The target is large ribosomal subunit protein eL18 from the archaeon Methanocaldococcus jannaschii. The site addressed here spans parts of helices, strands and loops, and the binder is an antibody Fv.

Target sequence: MAKKITATNPRLVKLIEILKQESYKNQAKIWKDIARRLAKPRRRRAEVNLSKINRYTKEGDVVLVPGKVLGAGKLEHKVVVAAFAFSETAKKLIKEAGGEAITIEELIKRNPKGSNVKIMA

Starting design: VH: EVQLVQSGAEVKKPGASVKVSCKASGYEFEYYRIHWVRQAPGQGLEWIGGIMPISGNTKYRQKFQGRVTMTADTSTSTVYMELSSLRSEDTAVYYCAREGLVFIDRGVTAVFDVWGQGTLVTVSS VL: DVQVTQSPSSLSASVGDRVTITCRSSQSLLDSNGNNKLSWYLHKPGKAPQLLIYEASNRFSGVPDRFSGSGSGTDFTLTISSLQPEDFATYYCMQNRYYPITFGQGTKVEIK

Predicted starting complex, target first:
């Protein structure tokens, strides 16, 4: 049973519901796993800096952060990063490296099965 | 709608220069590399070079090094390609193309997903 | 420079025919991530080139199912399973593993 989401962020609540529905619809357990991770209290959700993304990805990778992406460090190759939230610096640096900063909803639309998506927390 | 619109046809004499423009719309111009490709009469497609608008960084095919200059103006979302010391063999249709990203099973890859309509440059005495 | 060579240079075919075009690269186009850096474009006179196939075998958005690509490393094939009137054009393969980016010389598909 997933932990109840706080009512303070209606976008997060909606996203978690979308993830559960899409996991069932697409037979893709990854979305249910991401829903569980996002249902955690804010202090336990992922916060990932660009330096970590740079270290553990190659050009052309797709990364999903079940939380927030922060702009500390540098990103030296193109990746597509999906997350619940981005700092403005993170969005800019991802784009400058030739990649994209997208919502988790958009990632589901483009890759409904979630194949070969690297989860980073 | 993502579009690339190029400047009109040009007629030049040998030794002159030509500057072709490629105006982008419908996307965040500065973050997508623009390439230039030409086709001479009866010939295939030939890559000339490319530019990353946000940085201004360029890469040119060696045979054009020293004769080609690519620039980007982010305020007008326009890329320019200037080719100098024109010869009759530079007669061609010149295309700009955007380097976009598409998903594949193993991640994403870059493709030329949007092209300009082409600009005929004729070099004749 | 990496050379990509297409075969044939031209062919004549009728509507409904199966057409096969090959592309051979002087160096492997399989990168360190396991991706084949080869794409196929369609080009009609007076029009911009159109992307058909990327990464050897993936159909670009809106490209009909009759177009398929295969191959890996140095040898690649574009197949049109049942030629339609709008498919009479020149086809190019393009490699983008190495700079300079290079195209094959083209294969002109004409009405018989």

All structures and changes in binding described here are computed predictions, not measurements. Binder residues are marked HC (heavy chain) or LC (light chain), and unmarked residues belong to the target. Numbering is sequential along each chain.

In the starting model, HC Glu28 forms a salt bridge with target Lys95, HC Tyr31 rests against Lys95 and Glu96, and HC Ile54 meets Glu96. HC Glu99 pairs with Lys78, which also has HC Arg33 nearby. HC Leu101, Phe103, Asp105 and Val108 supply further CDR-H3 contacts, and LC Asn33 hydrogen-bonds to the Glu59 backbone. Each mutant is made from, and compared with, the best design so far, called the parent.

## Mutant 1: HC Y31D + R33A + I54V

The HC Y31D + R33A + I54V mutant is predicted to bind less tightly than the parent. The swaps shrink the CDR-H1 and CDR-H2 side chains lying against the Lys95–Glu96 helix and remove the positive charge near Lys78. No reliable pose emerges, and the loss cannot be assigned to any one swap.

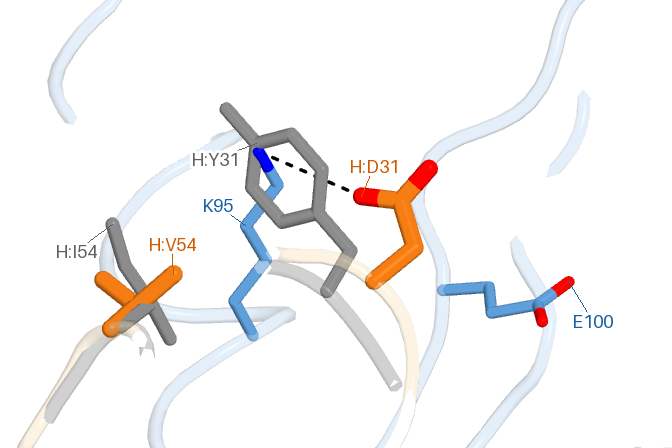
HC Y31D and I54V with target Lys95 and Glu100, the old binder overlaid on the new pose; old side chains are gray, new ones orange and target residues blue. Here and below, any dashes link polar atoms that lie close in one sampled model; the description keeps to bonds found in a majority of the models.

## Mutant 2: HC M52N

The computed effect of HC M52N on binding is unfavorable. HC Met52, in CDR-H2, only grazes Lys95 and Glu96. Asparagine is shorter and more polar, but its placement is uncertain, so the contacts do not explain the loss.

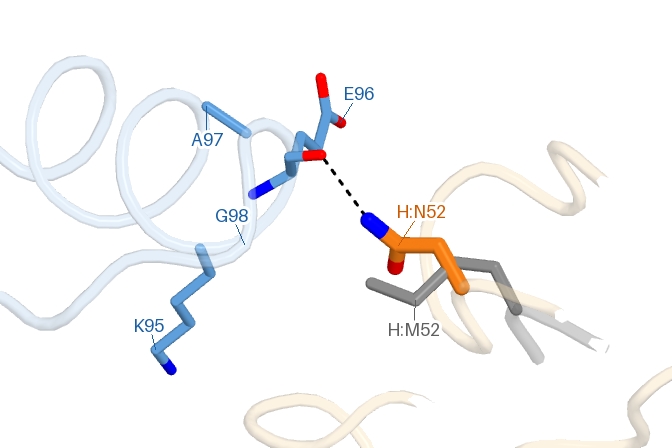
HC M52N with target Lys95, Glu96, Ala97 and Gly98.

## Mutant 3: HC Y31R

For HC Y31R, the predicted strength of binding shrinks. The tyrosine against Lys95 and Glu96 gives way to a long, positively charged side chain. Repulsion from Lys95 is a plausible cause, though there is no dependable model of the complex to confirm it.

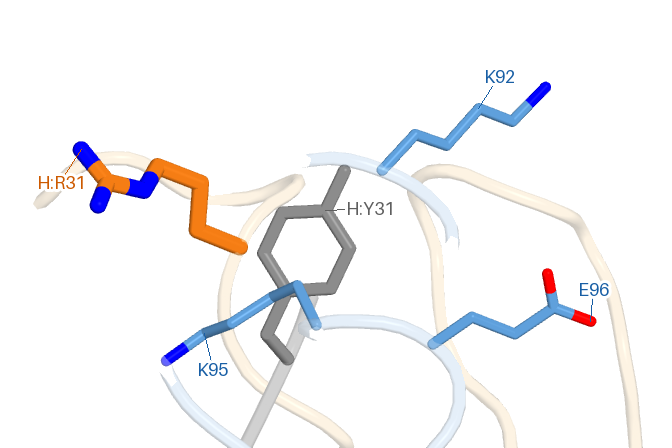
HC Y31R with target Lys92, Lys95 and Glu96.

## Mutant 4: HC Y31Q

If HC Y31Q is made, binding is predicted to be comparable. Glutamine keeps the contact with Lys95 but gives up Glu96. HC Tyr32 gains a hydrogen bond to Glu100 and HC Ile54 reaches Lys92 and Lys95, while the HC Glu28 salt bridge disappears. These changes appear to cancel, and the parent is retained.

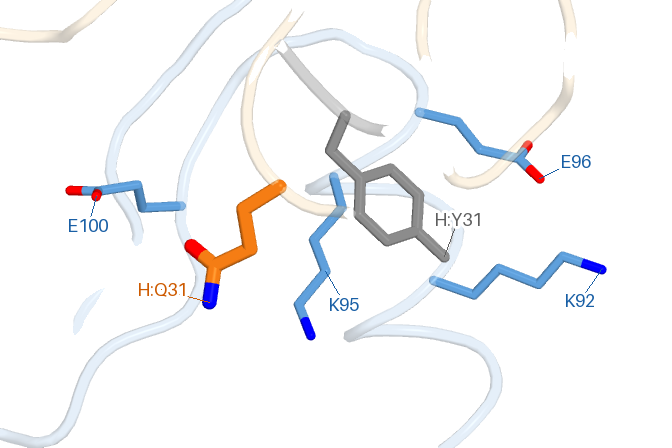
HC Y31Q with target Lys92, Lys95, Glu96 and Glu100.

## Mutant 5: HC G107T

With HC G107T, the binder is expected to grip the target less well. HC Gly107, in CDR-H3, lies at the edge of contact with Gly60 and Val62. A branched threonine may crowd that spot or restrict the loop backbone, although the mutant cannot be placed with confidence.

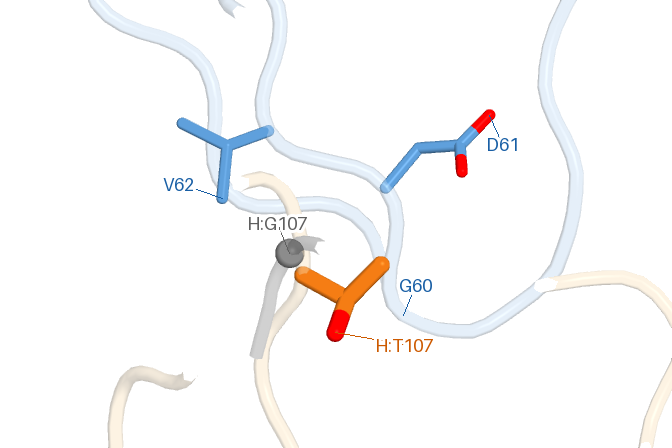
HC G107T with target Gly60, Asp61 and Val62.

## Mutant 6: HC E30D + Y31D + D105P

Modelled binding of HC E30D + Y31D + D105P parallels that of the parent. HC Asp31 forms a salt bridge with Lys95, HC Pro105 keeps the backbone hydrogen bond to Asn116, and HC position 30 still makes no lasting contact.

Elsewhere, HC Arg33 bonds to the Glu96 backbone, HC Met52 meets Lys95 and HC Ile54 meets Lys92, but HC Glu28 loses Lys95 and HC Leu101 loses Glu100. The exchange brings no net gain, and the combination is not kept.

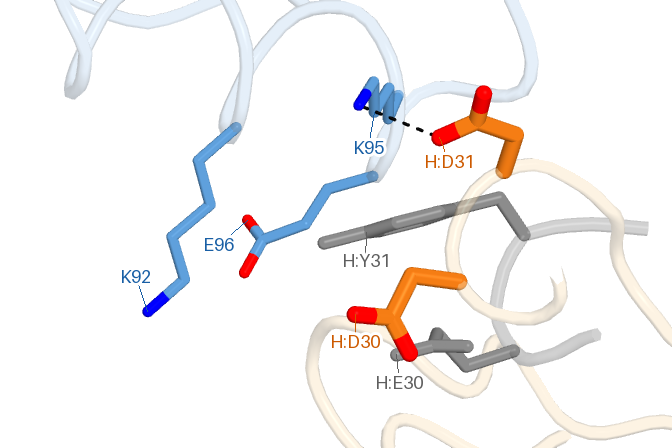
HC Y31D and E30D with target Lys92, Lys95 and Glu96.

## Mutant 7: HC R33A + HC N57K + LC L30I

The HC R33A + HC N57K + LC L30I mutant is predicted to bind about as tightly as the parent. Alanine removes the like charge beside Lys78, while neither HC Asn57 nor LC Leu30 has a steady target contact to lose. The new pose is too uncertain to interpret, and the parent stands.

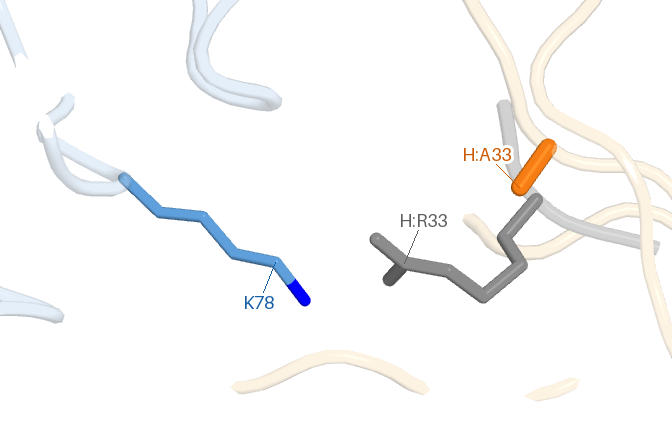
HC R33A with target Lys78.

## Mutant 8: LC P100S

The computed effect of LC P100S on binding is essentially neutral. Neither proline nor serine at this CDR-L3 position engages the target consistently. HC Tyr32 gains a hydrogen bond to Glu100 and HC Arg33 no longer sits close to Lys78, but these indirect shifts bring no advantage, and the swap is dropped.

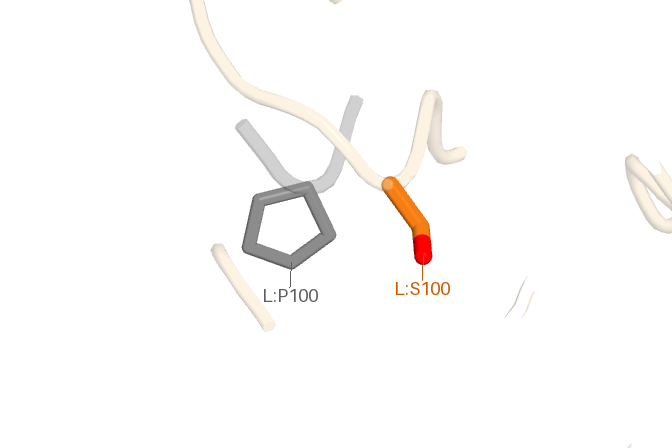
LC P100S, with no target residue near enough to be drawn.

## Mutant 9: HC L101D + F103Q + G107N

For HC L101D + F103Q + G107N, predicted binding weakens. In the parent, HC Leu101 lies against Gly99 and Glu100, and HC Phe103 covers Val62, Leu107 and Arg110. Polar replacements probably forfeit that packing, aspartate may be repelled by Glu100, and asparagine adds bulk near Gly60. With no trustworthy pose and several swaps together, these causes cannot be separated.

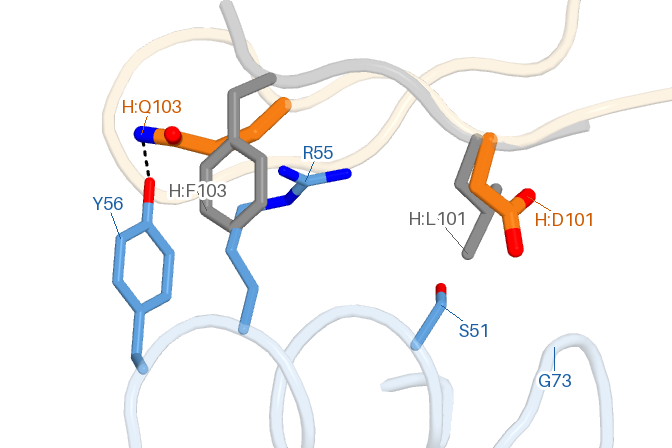
HC F103Q and L101D with target Ser51, Arg55, Tyr56 and Gly73, the old binder overlaid on the new pose.

## Mutant 10: HC E99Q

If HC E99Q is made, binding is expected to be poorer. Glutamine has nearly the shape of glutamate but lacks the charge behind the salt bridge with Lys78. The mutant has no well-defined pose, yet so conservative a swap suggests that the charge itself matters.

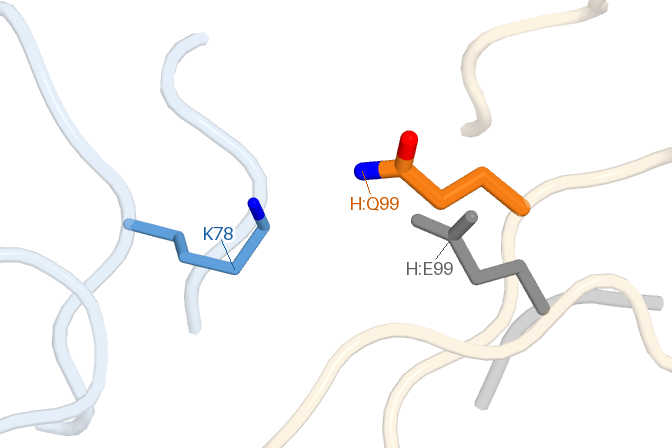
HC E99Q with target Lys78.

## Mutant 11: HC Y31D

With HC Y31D alone, the binder is predicted to grip the target better. Aspartate gives up the tyrosine's contact with Glu96 but stays against Lys95, taking over the salt bridge from HC Glu28. HC Ile54 gains contact with Lys92 and Lys95, and HC Ser55 with Glu96.

Charge complementarity with Lys95 would explain the series at this position, in which arginine loses, glutamine ties and aspartate gains. The accompanying swaps presumably mask this benefit in mutants 1 and 6. HC Y31D becomes the parent.

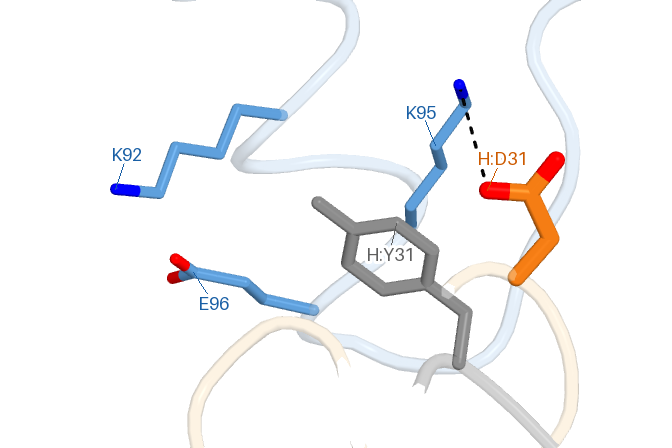
HC Y31D with target Lys92, Lys95 and Glu96.

## Mutant 12: HC D105P

Modelled binding of HC D105P matches that of the new parent. The hydrogen bond to Asn116 is a backbone interaction and survives the swap, which suggests that the aspartate side chain is dispensable. HC Leu101 loses contact with Glu100, and the proline is not carried forward.

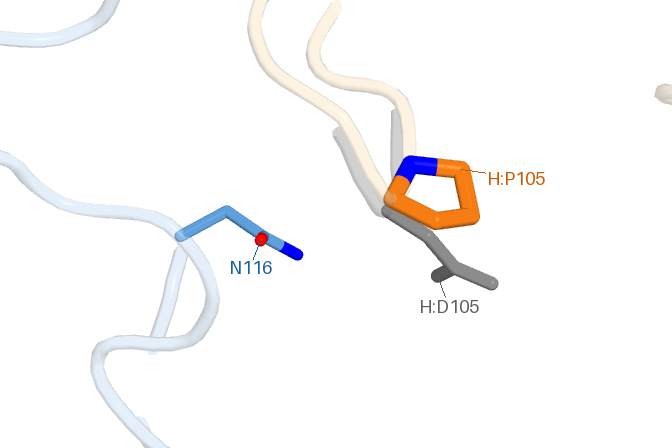
HC D105P with target Asn116.

## Mutant 13: HC M52Q

The HC M52Q mutant is predicted to bind far less tightly than the parent. Glutamine may put a polar amide where it finds no hydrogen-bond partner, but no reliable pose is available. The methionine's faint contact with Lys95 and Glu96 does not account for so large a loss.

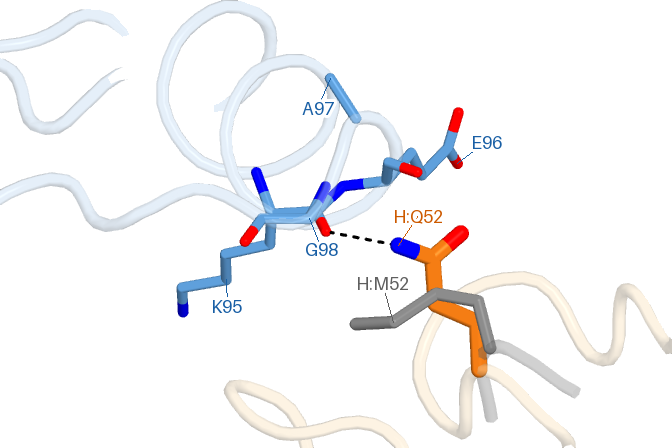
HC M52Q with target Lys95, Glu96, Ala97 and Gly98.

## Mutant 14: HC M52N + N57K + G100K

The computed effect of HC M52N + N57K + G100K on binding is favorable. Where methionine only brushes the helix, HC Asn52 hydrogen-bonds to the Glu96 backbone. The new lysines, like the residues they replace, make no steady target contact. HC Arg33 gains a bond to the Ala97 backbone, while HC Ile54 loses Lys92, HC Leu101 loses Glu100 and LC Asn33 loses its bond to Glu59.

HC M52N alone is unfavorable in the starting design, so its effect may depend on HC Asp31 or the added lysines. No single swap can take the credit, and all three pass into the parent.

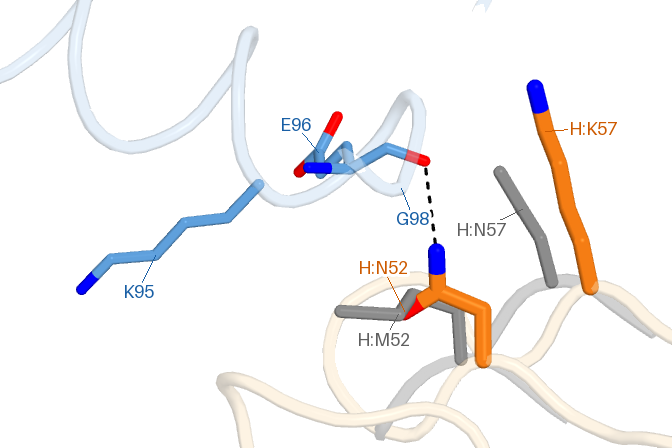
HC M52N and N57K with target Lys95, Glu96 and Gly98.

## Mutant 15: HC I54V

For HC I54V, the predicted strength of binding falls. Isoleucine spans Lys95 and Glu96, whereas valine, one carbon smaller, reaches only Glu96. HC Ser55 also loses its contact with Glu96. The extra length appears to help CDR-H2 sit against the aliphatic parts of these charged side chains, and isoleucine stays.

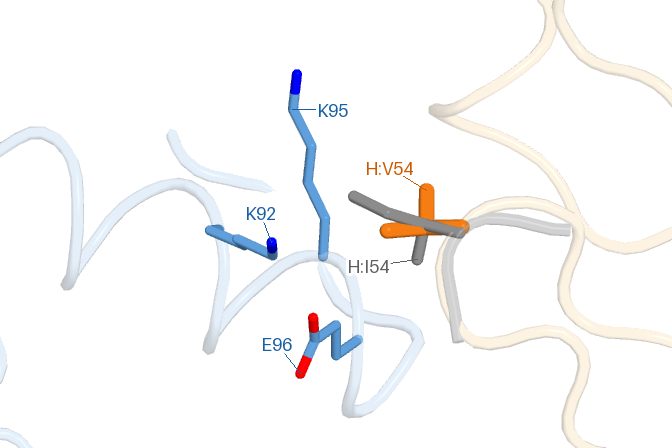
HC I54V with target Lys92, Lys95 and Glu96.

## Mutant 16: HC V108N

If HC V108N is made, binding is expected to be much poorer. HC Val108 nestles against Gly60 and Val80 and shares a main-chain hydrogen bond with Gly60. A polar amide probably suits this nonpolar spot badly and may unseat the backbone pairing too, though the mutant's pose is unresolved.

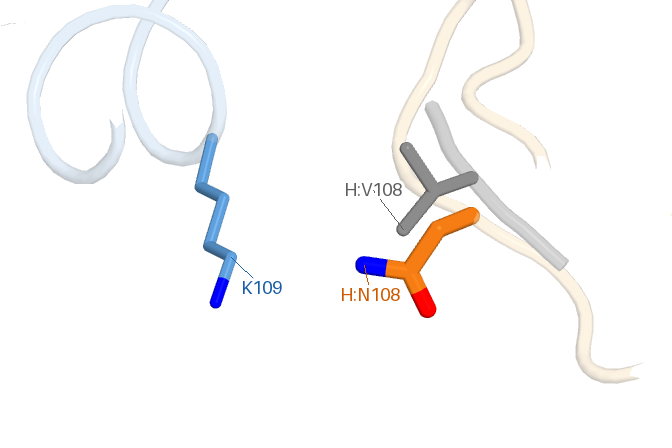
HC V108N with target Lys109, the old binder overlaid on the new pose.

## Mutant 17: HC D105H + HC R106M + LC S32H

With HC D105H + HC R106M + LC S32H, the binder's predicted grip is about the same. HC His105 preserves the backbone bond to Asn116, and HC Met106 leans on Asn116, which the arginine only skims. LC His32 keeps the serine's contact with Lys58 and adds packing and a hydrogen bond to Asp61, while HC Asn52 settles against Glu96. The added contacts bring no evident benefit, and the parent is unchanged.

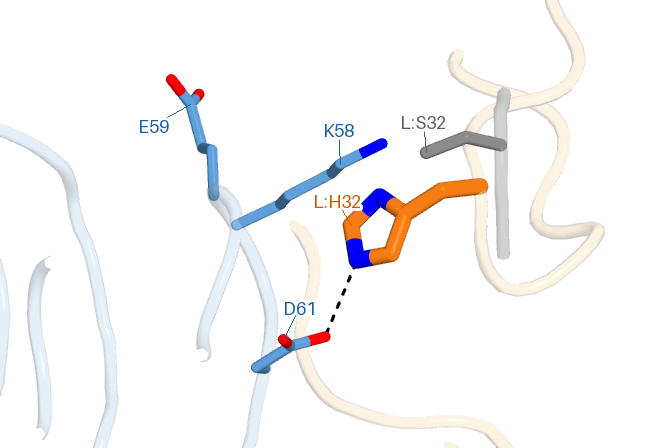
LC S32H with target Lys58, Glu59 and Asp61.

## Mutant 18: HC R33I

In modelled binding, HC R33I far outperforms the parent. Arginine hydrogen-bonds to the Ala97 backbone but holds a positive charge near Lys78. Isoleucine gives up that bond and makes only light contact with Lys78 and Gly98.

Relief of repulsion beside the HC Glu99–Lys78 salt bridge is a likely contributor. It may not be the whole explanation, since mutants 1, 7 and 8 also remove or displace that charge without a gain; isoleucine's nonpolar bulk or the changed background could matter too. The swap is kept.

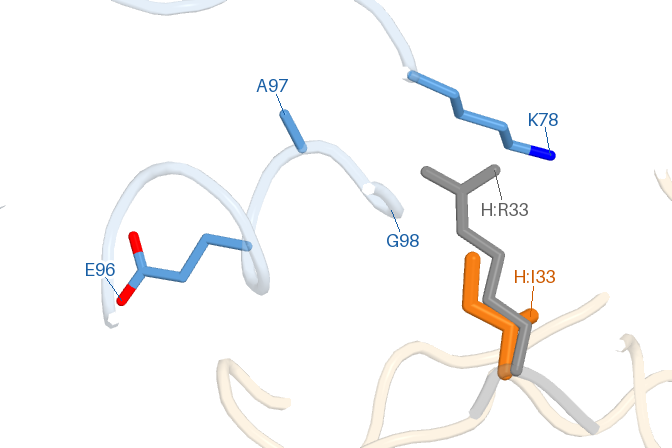
HC R33I with target Lys78, Glu96, Ala97 and Gly98.

## Final design and target preferences

The best design carries HC Y31D + R33I + M52N + N57K + G100K. It is predicted to bind far better than the starting design, and its interface is modelled with confidence.

Final design: VH: EVQLVQSGAEVKKPGASVKVSCKASGYEFEDYIIHWVRQAPGQGLEWIGGINPISGKTKYRQKFQGRVTMTADTSTSTVYMELSSLRSEDTAVYYCAREKLVFIDRGVTAVFDVWGQGTLVTVSS VL: DVQVTQSPSSLSASVGDRVTITCRSSQSLLDSNGNNKLSWYLHKPGKAPQLLIYEASNRFSGVPDRFSGSGSGTDFTLTISSLQPEDFATYYCMQNRYYPITFGQGTKVEIK

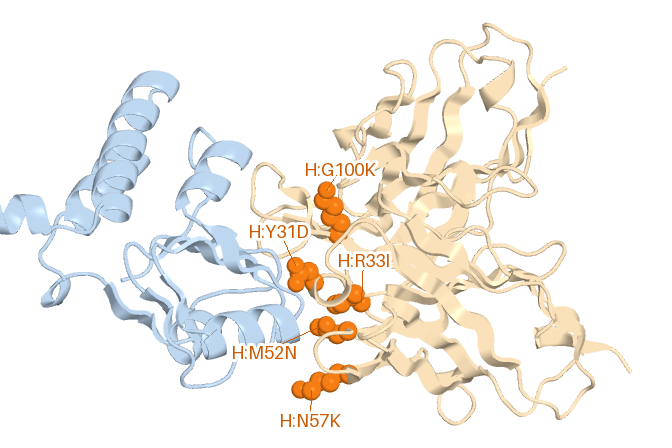
The whole final complex, with the target pale blue, the binder pale orange and side chains that differ from the start as orange spheres.

The predictions favor acidic partners for the target's lysines, with HC Asp31 facing Lys95 and HC Glu99 facing Lys78, and an uncharged isoleucine at HC position 33. Along the Lys95–Glu96 helix, they favor the reach of HC Ile54, supported by HC Ser55. HC Asn52 bonds to the backbone of both target residues, although it succeeds only alongside other swaps.

In CDR-H3, the models favor nonpolar side chains: HC Val108 against Gly60 and Val80, HC Leu101 on Gly99, and HC Phe103 across Val62, Val80, Leu107, Arg110 and Asn111. Of these, only the valine is tested alone. HC position 105 holds Asn116 by a backbone bond and tolerates varied side chains, while LC Ser32 and LC Asn33 meet Lys58 and Asp61, respectively.

The predictions argue against positive charge near Lys78 or Lys95, neutralizing HC Glu99, shortening HC Ile54, glutamine at HC position 52, added bulk at HC Gly107, and polar replacements for the nonpolar contacts of CDR-H3.